# Designing a minibinder for a Sphingomonas DUF4102 domain-containing protein

Target: MALTALAIRNAKPRAKPHKLADAHSLYLLITPSGAKYWRLGYRFLDKQKTLALGVWPDVGLAEARDKRDAARKLIADSVDPLIETRRRKLCAQIDATIFQGCRRGMVS

Starting binder: SEEEIERLLLYLFLQELNAFQQKLEQDVAAFIQQRRAQPGGADPDEIQLEADKLADERDDRFLAKMIKKYYRRYRRLAQ

The two are predicted to dock like this:
């Protein structure tokens, strides 16, 4: 059964982490502290893996579904989305920090 | 040229990133295996959250190291 934003907002923490499932192995993990993490369960090269897609409400339901669909395309192309997503994040951070800062200094 | 410097530094960074990711994947897998072997049967979701935190902390340390290293390299080559 598909999630709704209302169901997510009303979900209460429990003593142990628990999950609210959406379609295609997307779920929201709710921790005892009340944090709500988007996750995708998937299989890659005969291993069961989990991809973190973000934190509610910074990442909403529609965005989480878009990220799931993007990850599923990578899996279909035999690319591990966990490795690819982390690589893209780190590359973007180093490029923005080093090169952007250097160019601002040159302008001055 | 700045474009040639950026291309070289990106190439070198990607080699370091590849090695880091391979080692981190091995370390995370070992951490999960060790935690699952402990008496008391920790909840798989709790173990995965711990593994994610470990990976995030390692990413942060790696990034800080790379920023310091490659900023110095960029300055030297672009002088």
């Amino acid at each position: 059964m598909a999630l709704t934003a209302l169901a997510i907002r009303n979900a209460k923490p429990r003593a142990k982490p628990h999950k609210l499932a959406d379609a295609h192995s997307l779920y929201l993990l709710i921790t005892p502290s009340g944090a709500k993490y988007w996750r995708l369960g998937y299989r890659f090269l005969d291993k069961q893996k989990t991809l973190a897609l973000g934190v509610w409400p910074d990442v909403g339901l529609a965005e989480a579904r878009d990220k799931r669909d993007a990850a599923r395309k990578l899996i279909a192309d035999s690319v591990d989305p966990l490795i690819e997503t982390r690589r893209r994040k780190l590359c973007a951070q180093i490029d923005a920090t080093i090169f952007q800062g250097c160019r601002r200094g040159m302008v001055s | 040229s700045e474009e040639e410097i950026e291309r070289l530094l990106l190439y070198l960074f990607l080699q370091e990133l590849n090695a880091f990711q391979q080692k981190l994947e091995q370390d995370v897998a070992a951490f999960i295996q060790q935690r699952r072997a402990q008496p008391g049967g920790a909840d798989p979701d709790e173990i995965q959250l711990e593994a994610d935190k470990l990976a995030d902390e390692r990413d942060d340390r790696f990034l800080a190291k790379m920023i310091k290293k490659y900023y110095r390299r960029y300055r030297r080559l672009a002088q």

The binder has 79 residues and two helices. The first lies along a target helix, touching I83, R87, L90 and I94. The second meets that helix too, and also a strand surface carrying the target's K19, L29, Y37 and R39. Every replacement is made in the binder. All structures and outcomes here are computed, not measured.

## 1. L17R and A55F

Does the L17R/A55F candidate enhance binding to the target?

Prediction: No, it reduces binding.

Binder L17 rests against target R87 and L90, whereas arginine only grazes L90, perhaps repelled by nearby target arginines. F55 reaches target R86, but the binder shifts and loses its hydrogen bonds from N18 and Q21.

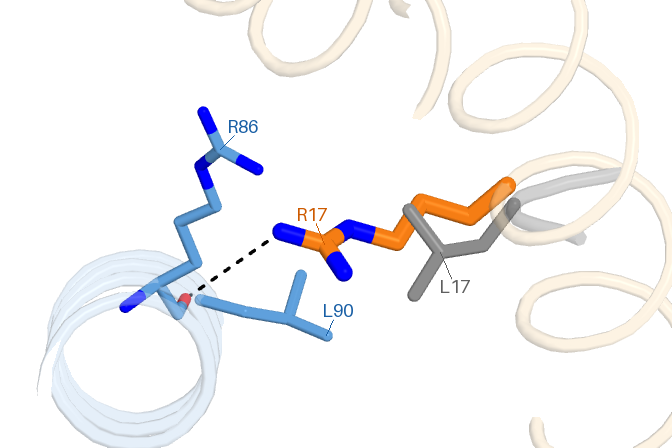
L17R near target R86 and L90, with the old binder overlaid on the new pose, the old side chain gray, the new orange and target residues blue. Dashes in these pictures mark polar contacts in a single prediction; the description keeps to bonds found in a majority of the models.

## 2. L14F and I67M

How should we rate L14F with I67M?

Prediction: Harmful to binding, most likely.

F14 presses on target R87 and C91, which leucine only brushes, and M67 adds target Q93 and I94 to isoleucine's contact with T97. Binder L17 loses target L90, but the contacts do not clearly explain the setback.

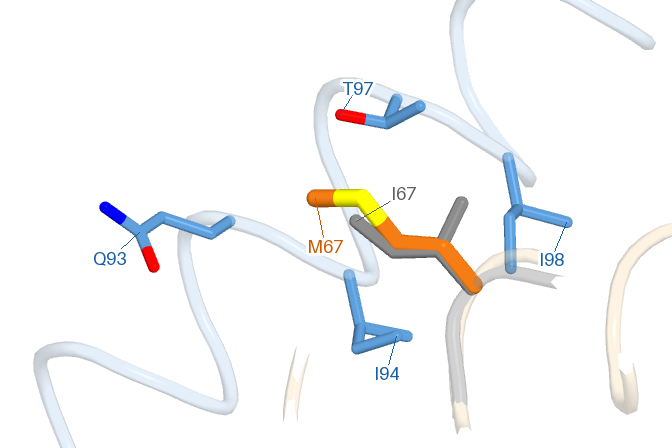
I67M beside target Q93, I94, T97 and I98.

## 3. E25Y and D52P

Do E25Y and D52P improve, impair or maintain binding?

Prediction: They likely impair it severely.

No reliable bound arrangement emerges. Binder E25 and D52 give up salt bridges to target K49 and R39, respectively, and proline may also disrupt the second helix.

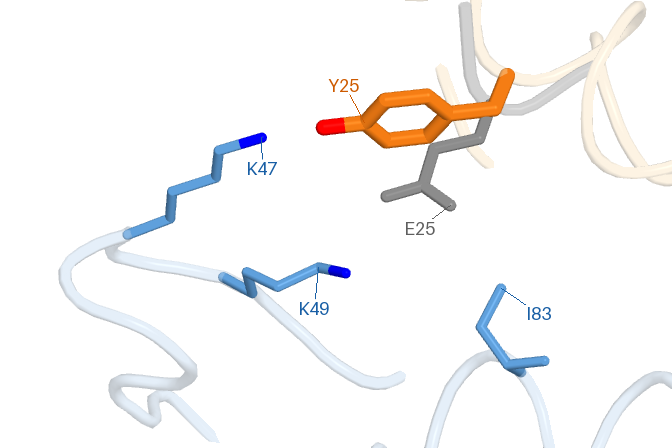
E25Y overlaid on the earlier design's pose, near target K47, K49 and I83.

## 4. D59W and Y74F

Is the D59W/Y74F candidate a stronger or weaker binder than the running best?

Prediction: Much weaker.

Binder D59 pairs with target R86 and touches L90, while binder Y74 skims target I98. The candidate cannot be placed with confidence. Trading a salt bridge for a bulky ring seems the likelier cause, though neither replacement is tested alone.

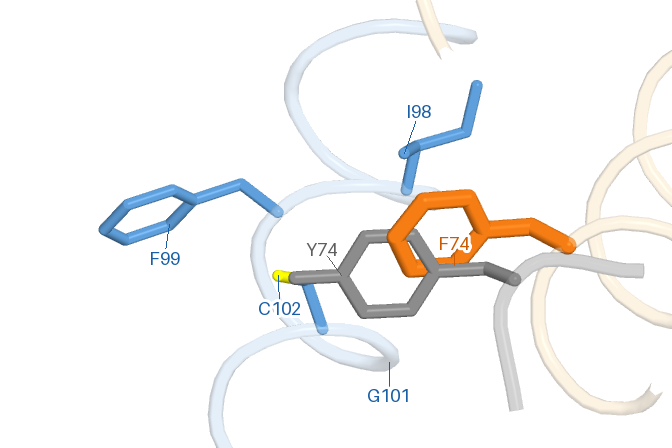
Y74F near target I98, F99, G101 and C102.

## 5. F20K and D45S

Are F20K and D45S an upgrade over the running best?

Prediction: No, they are a major downgrade.

Again the placement is uncertain. Serine cannot keep D45's salt bridge to target K19. Binder F20 hardly meets target L90, but lysine there would add positive charge near an arginine-rich surface.

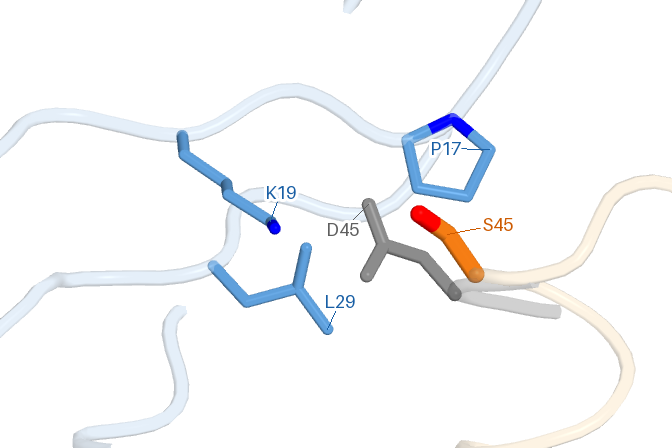
D45S overlaid on the earlier design's pose, near target P17, K19 and L29.

## 6. L10M

Does L10M enhance binding?

Prediction: Yes, it enhances binding.

Binder L10 has no consistent partner, while methionine reaches target F99. Its longer, flexible side chain plausibly suits this hydrophobic patch, and binder Y74 now settles against target I98. This candidate becomes the running best.

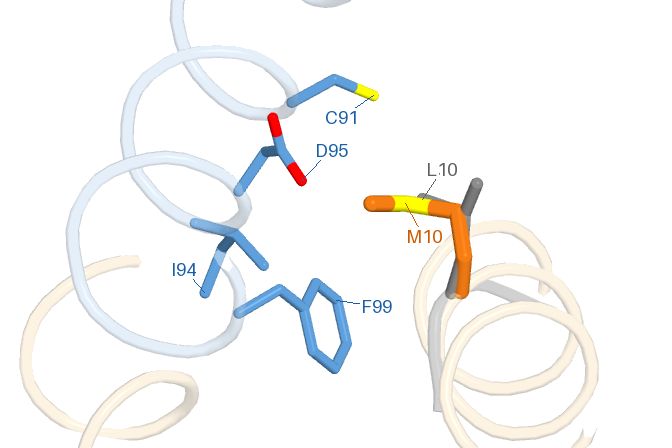
L10M among target C91, I94, D95 and F99.

## 7. F13G and A55V

How do F13G and A55V rate for binding?

Prediction: Very harmful, most likely.

Binder F13 covers target L90, C91 and I94; glycine leaves only a trace of contact with L90, and the binder moves. V55, like alanine, merely brushes target R86, so losing the ring is the more plausible cause.

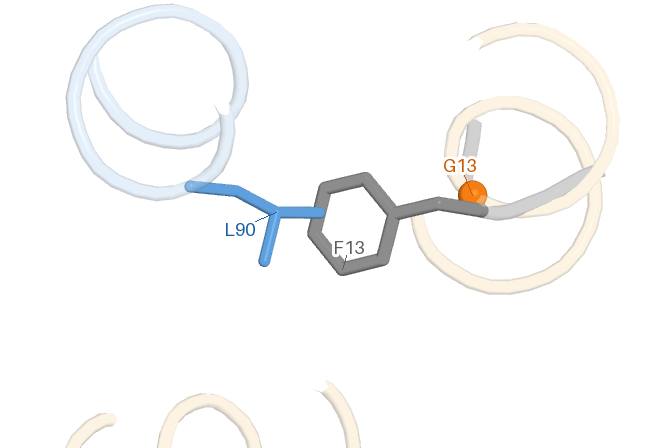
F13G near target L90, with the old binder overlaid on the new pose.

## 8. L14Q and A51V

Will L14Q with A51V improve, impair or maintain binding?

Prediction: It likely improves binding.

Where leucine makes glancing contact, Q14 hydrogen-bonds to target R87 and lies against C91. Binder M10 also gains target C91 and D95. Position 51 has no stable partner before or after, which points toward glutamine without isolating it. Both replacements are carried forward.

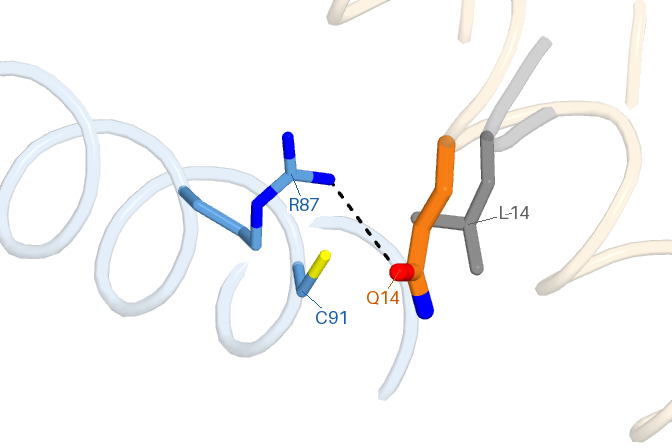
L14Q beside target R87 and C91.

## 9. E6R and D45F

Is the E6R/D45F candidate stronger or weaker than the running best?

Prediction: Stronger.

Binder E6 pairs with target R103 but sits near the like-charged D95. Arginine bridges to D95 instead and keeps the contact with target F99. F45 surrenders the salt bridge to target K19, yet spreads across P17, H18, K19, Y27 and L29. Binder Q48 gains hydrogen bonds to target Y27 and R39. Either replacement could be responsible, and both join the running best.

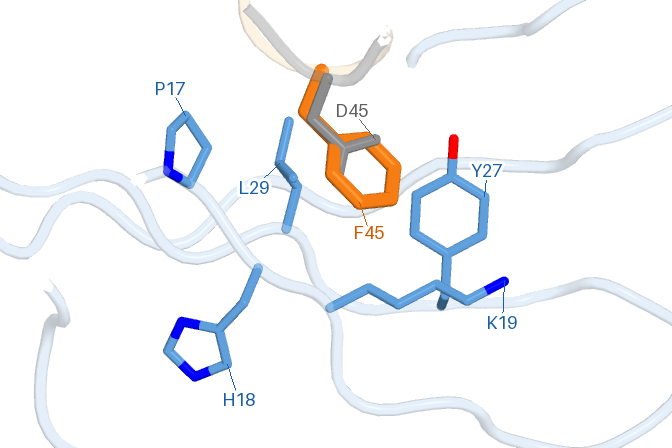
D45F against target P17, H18, K19, Y27 and L29.

## 10. E25D and L63W

Is E25D with L63W an upgrade?

Prediction: No, it is a steep downgrade.

Binder E25 bridges target K47 and K49; the shorter aspartate holds only K47. W63 keeps target L90 but swaps Q93 for K89. The binder shifts, perhaps to accommodate the ring, and its R6 and L9 leave target F99.

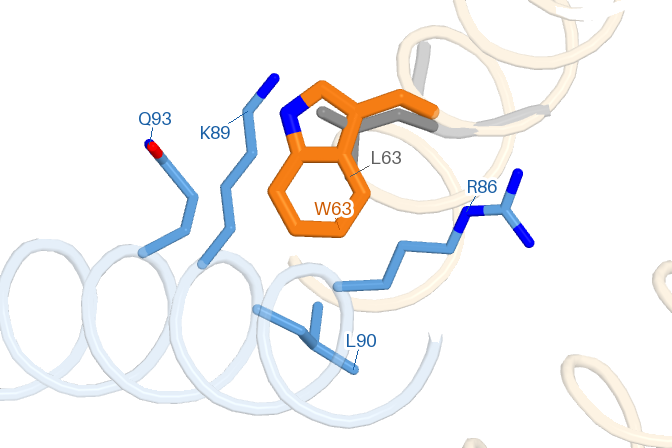
L63W near target R86, K89, L90 and Q93, with the old binder overlaid on the new pose.

## 11. F13A and I67V

Do F13A and I67V enhance binding?

Prediction: No, they reduce it.

V67 keeps target T97 and adds Q93, but alanine scarcely reaches the target's L90 and I94, which F13 covers. Binder L9 and M10 also lose target F99, suggesting that the ring helps seat the first helix.

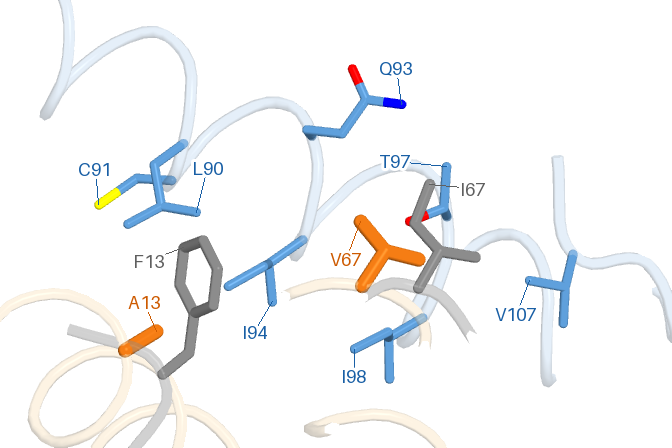
I67V and F13A near target L90, C91, Q93, I94, T97, I98 and V107.

## 12. F13Y

How would you rate F13Y?

Prediction: Very harmful to binding, most likely.

Tyrosine retains target L90 but loses C91 and I94, and binder L9 and M10 again part from target F99. Only a hydroxyl is added, so this site appears to need a closely fitting, nonpolar ring.

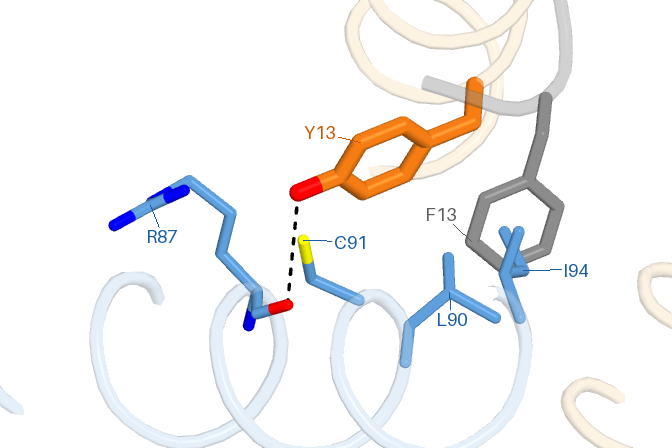
F13Y near target R87, L90, C91 and I94.

## 13. E25Q and F45D

Do E25Q and F45D improve, impair or maintain binding?

Prediction: They likely impair it greatly.

Neutral Q25 touches target I83 instead of bridging K47 and K49. D45 restores the salt bridge to target K19 but gives up the ring's contacts with P17, H18 and Y27. Binder Q21 also loses its hydrogen bond to target R86.

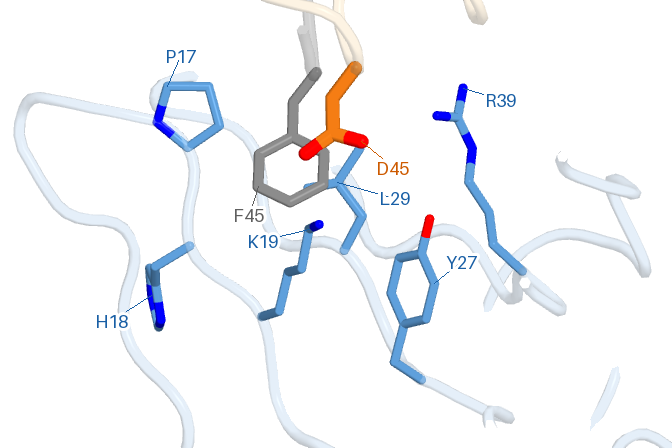
F45D near target P17, H18, K19, Y27, L29 and R39.

## 14. L49M and Y74W

Is the L49M/Y74W candidate stronger or weaker than the running best?

Prediction: Far weaker.

W74 meets the same target residues as tyrosine: I98, F99 and C102. M49, however, loses leucine's hold on target L29, T31 and Y37. Leucine's branched shape may matter on these strands, though tryptophan could contribute to the decline.

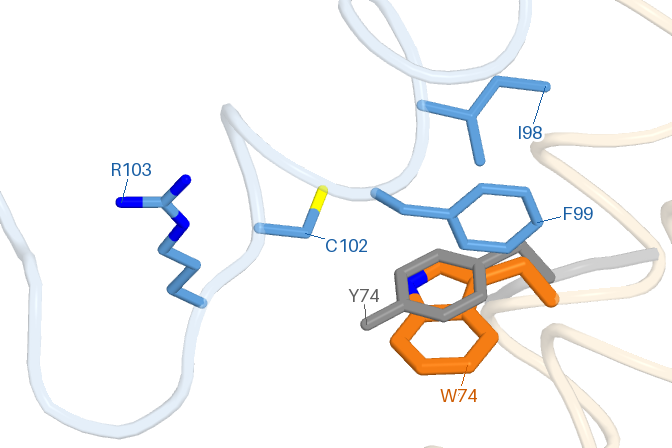
Y74W beside target I98, F99, C102 and R103.

## 15. E25D and F45D

Are E25D and F45D an upgrade?

Prediction: No, they are a downgrade.

D25 bridges target K49 but not K47. D45 pairs with target K19 while losing H18 and Y27, and binder Q48 loses its hydrogen bonds. This candidate differs from the milder-looking E25Q/F45D only at position 25, yet its predicted loss is smaller, suggesting that negative charge there matters.

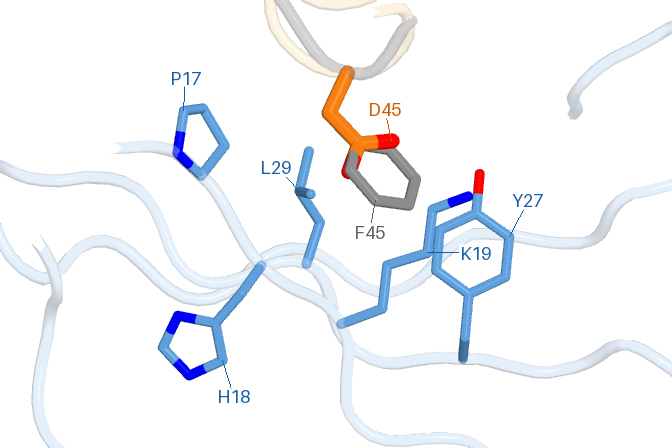
F45D near target P17, H18, K19, Y27 and L29.

## 16. L24Y

Does L24Y enhance binding?

Prediction: No, it reduces binding.

Tyrosine leans on target R86 more fully than leucine does. But binder Q21 loses its hydrogen bond to the backbone of target I83, and binder E25 loses target K47. The ring may crowd these useful neighbours.

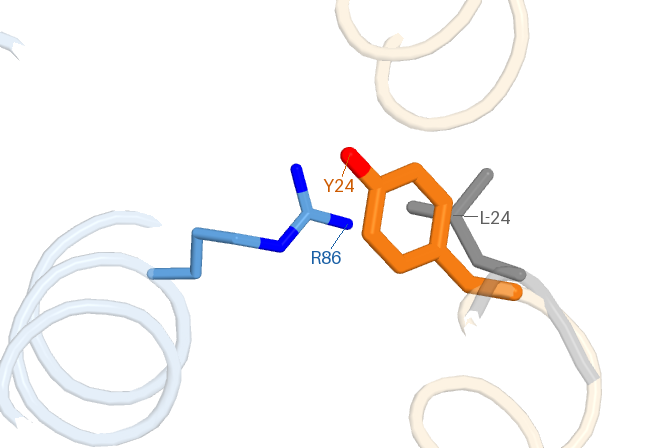
L24Y beside target R86.

## What this target wants

The best design is candidate 9, carrying E6R, L10M, L14Q, D45F and A51V. Its interface is confidently modelled, and it is predicted to bind far better than the start.

Final binder: SEEEIRRLLMYLFQQELNAFQQKLEQDVAAFIQQRRAQPGGADPFEIQLEVDKLADERDDRFLAKMIKKYYRRYRRLAQ

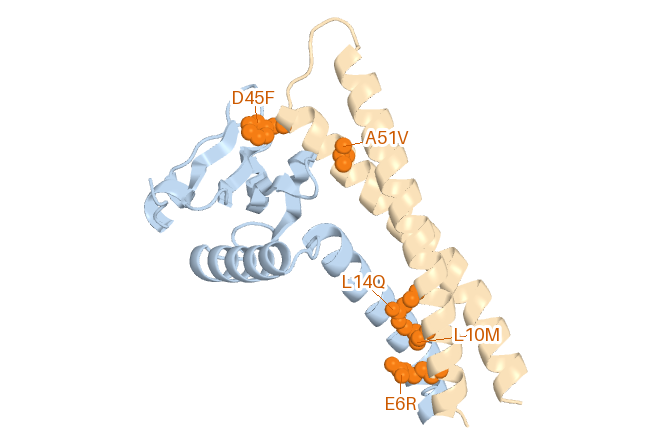
The final complex, with the target pale blue, the binder pale orange and side chains that differ from the start as orange spheres.

On the binder's first helix, the predictions favor methionine at 10 and phenylalanine at 13, together covering target L90, C91, I94 and F99, with leucine alongside at 17. Polar partners surround this patch: binder R6 meets target D95, N18 meets R87, Q21 meets I83 and R86, and E25 meets K47 and K49. Binder Q14 rests on target C91, though its hydrogen bond to R87 is absent from the final model.

On the second helix, they favor phenylalanine at 45 and leucine at 49 against the target's strands, and aspartates at 52 and 59 facing target R39 and R86. Binder L63, I67 and Y74 continue the packing along the target helix.

The predictions argue against shrinking F13 or adding a hydroxyl to it, neutralizing E25, and placing tyrosine at 24. Proline at 52 and tryptophan at 59 or 63 also look unfavorable, though that evidence comes only from paired replacements.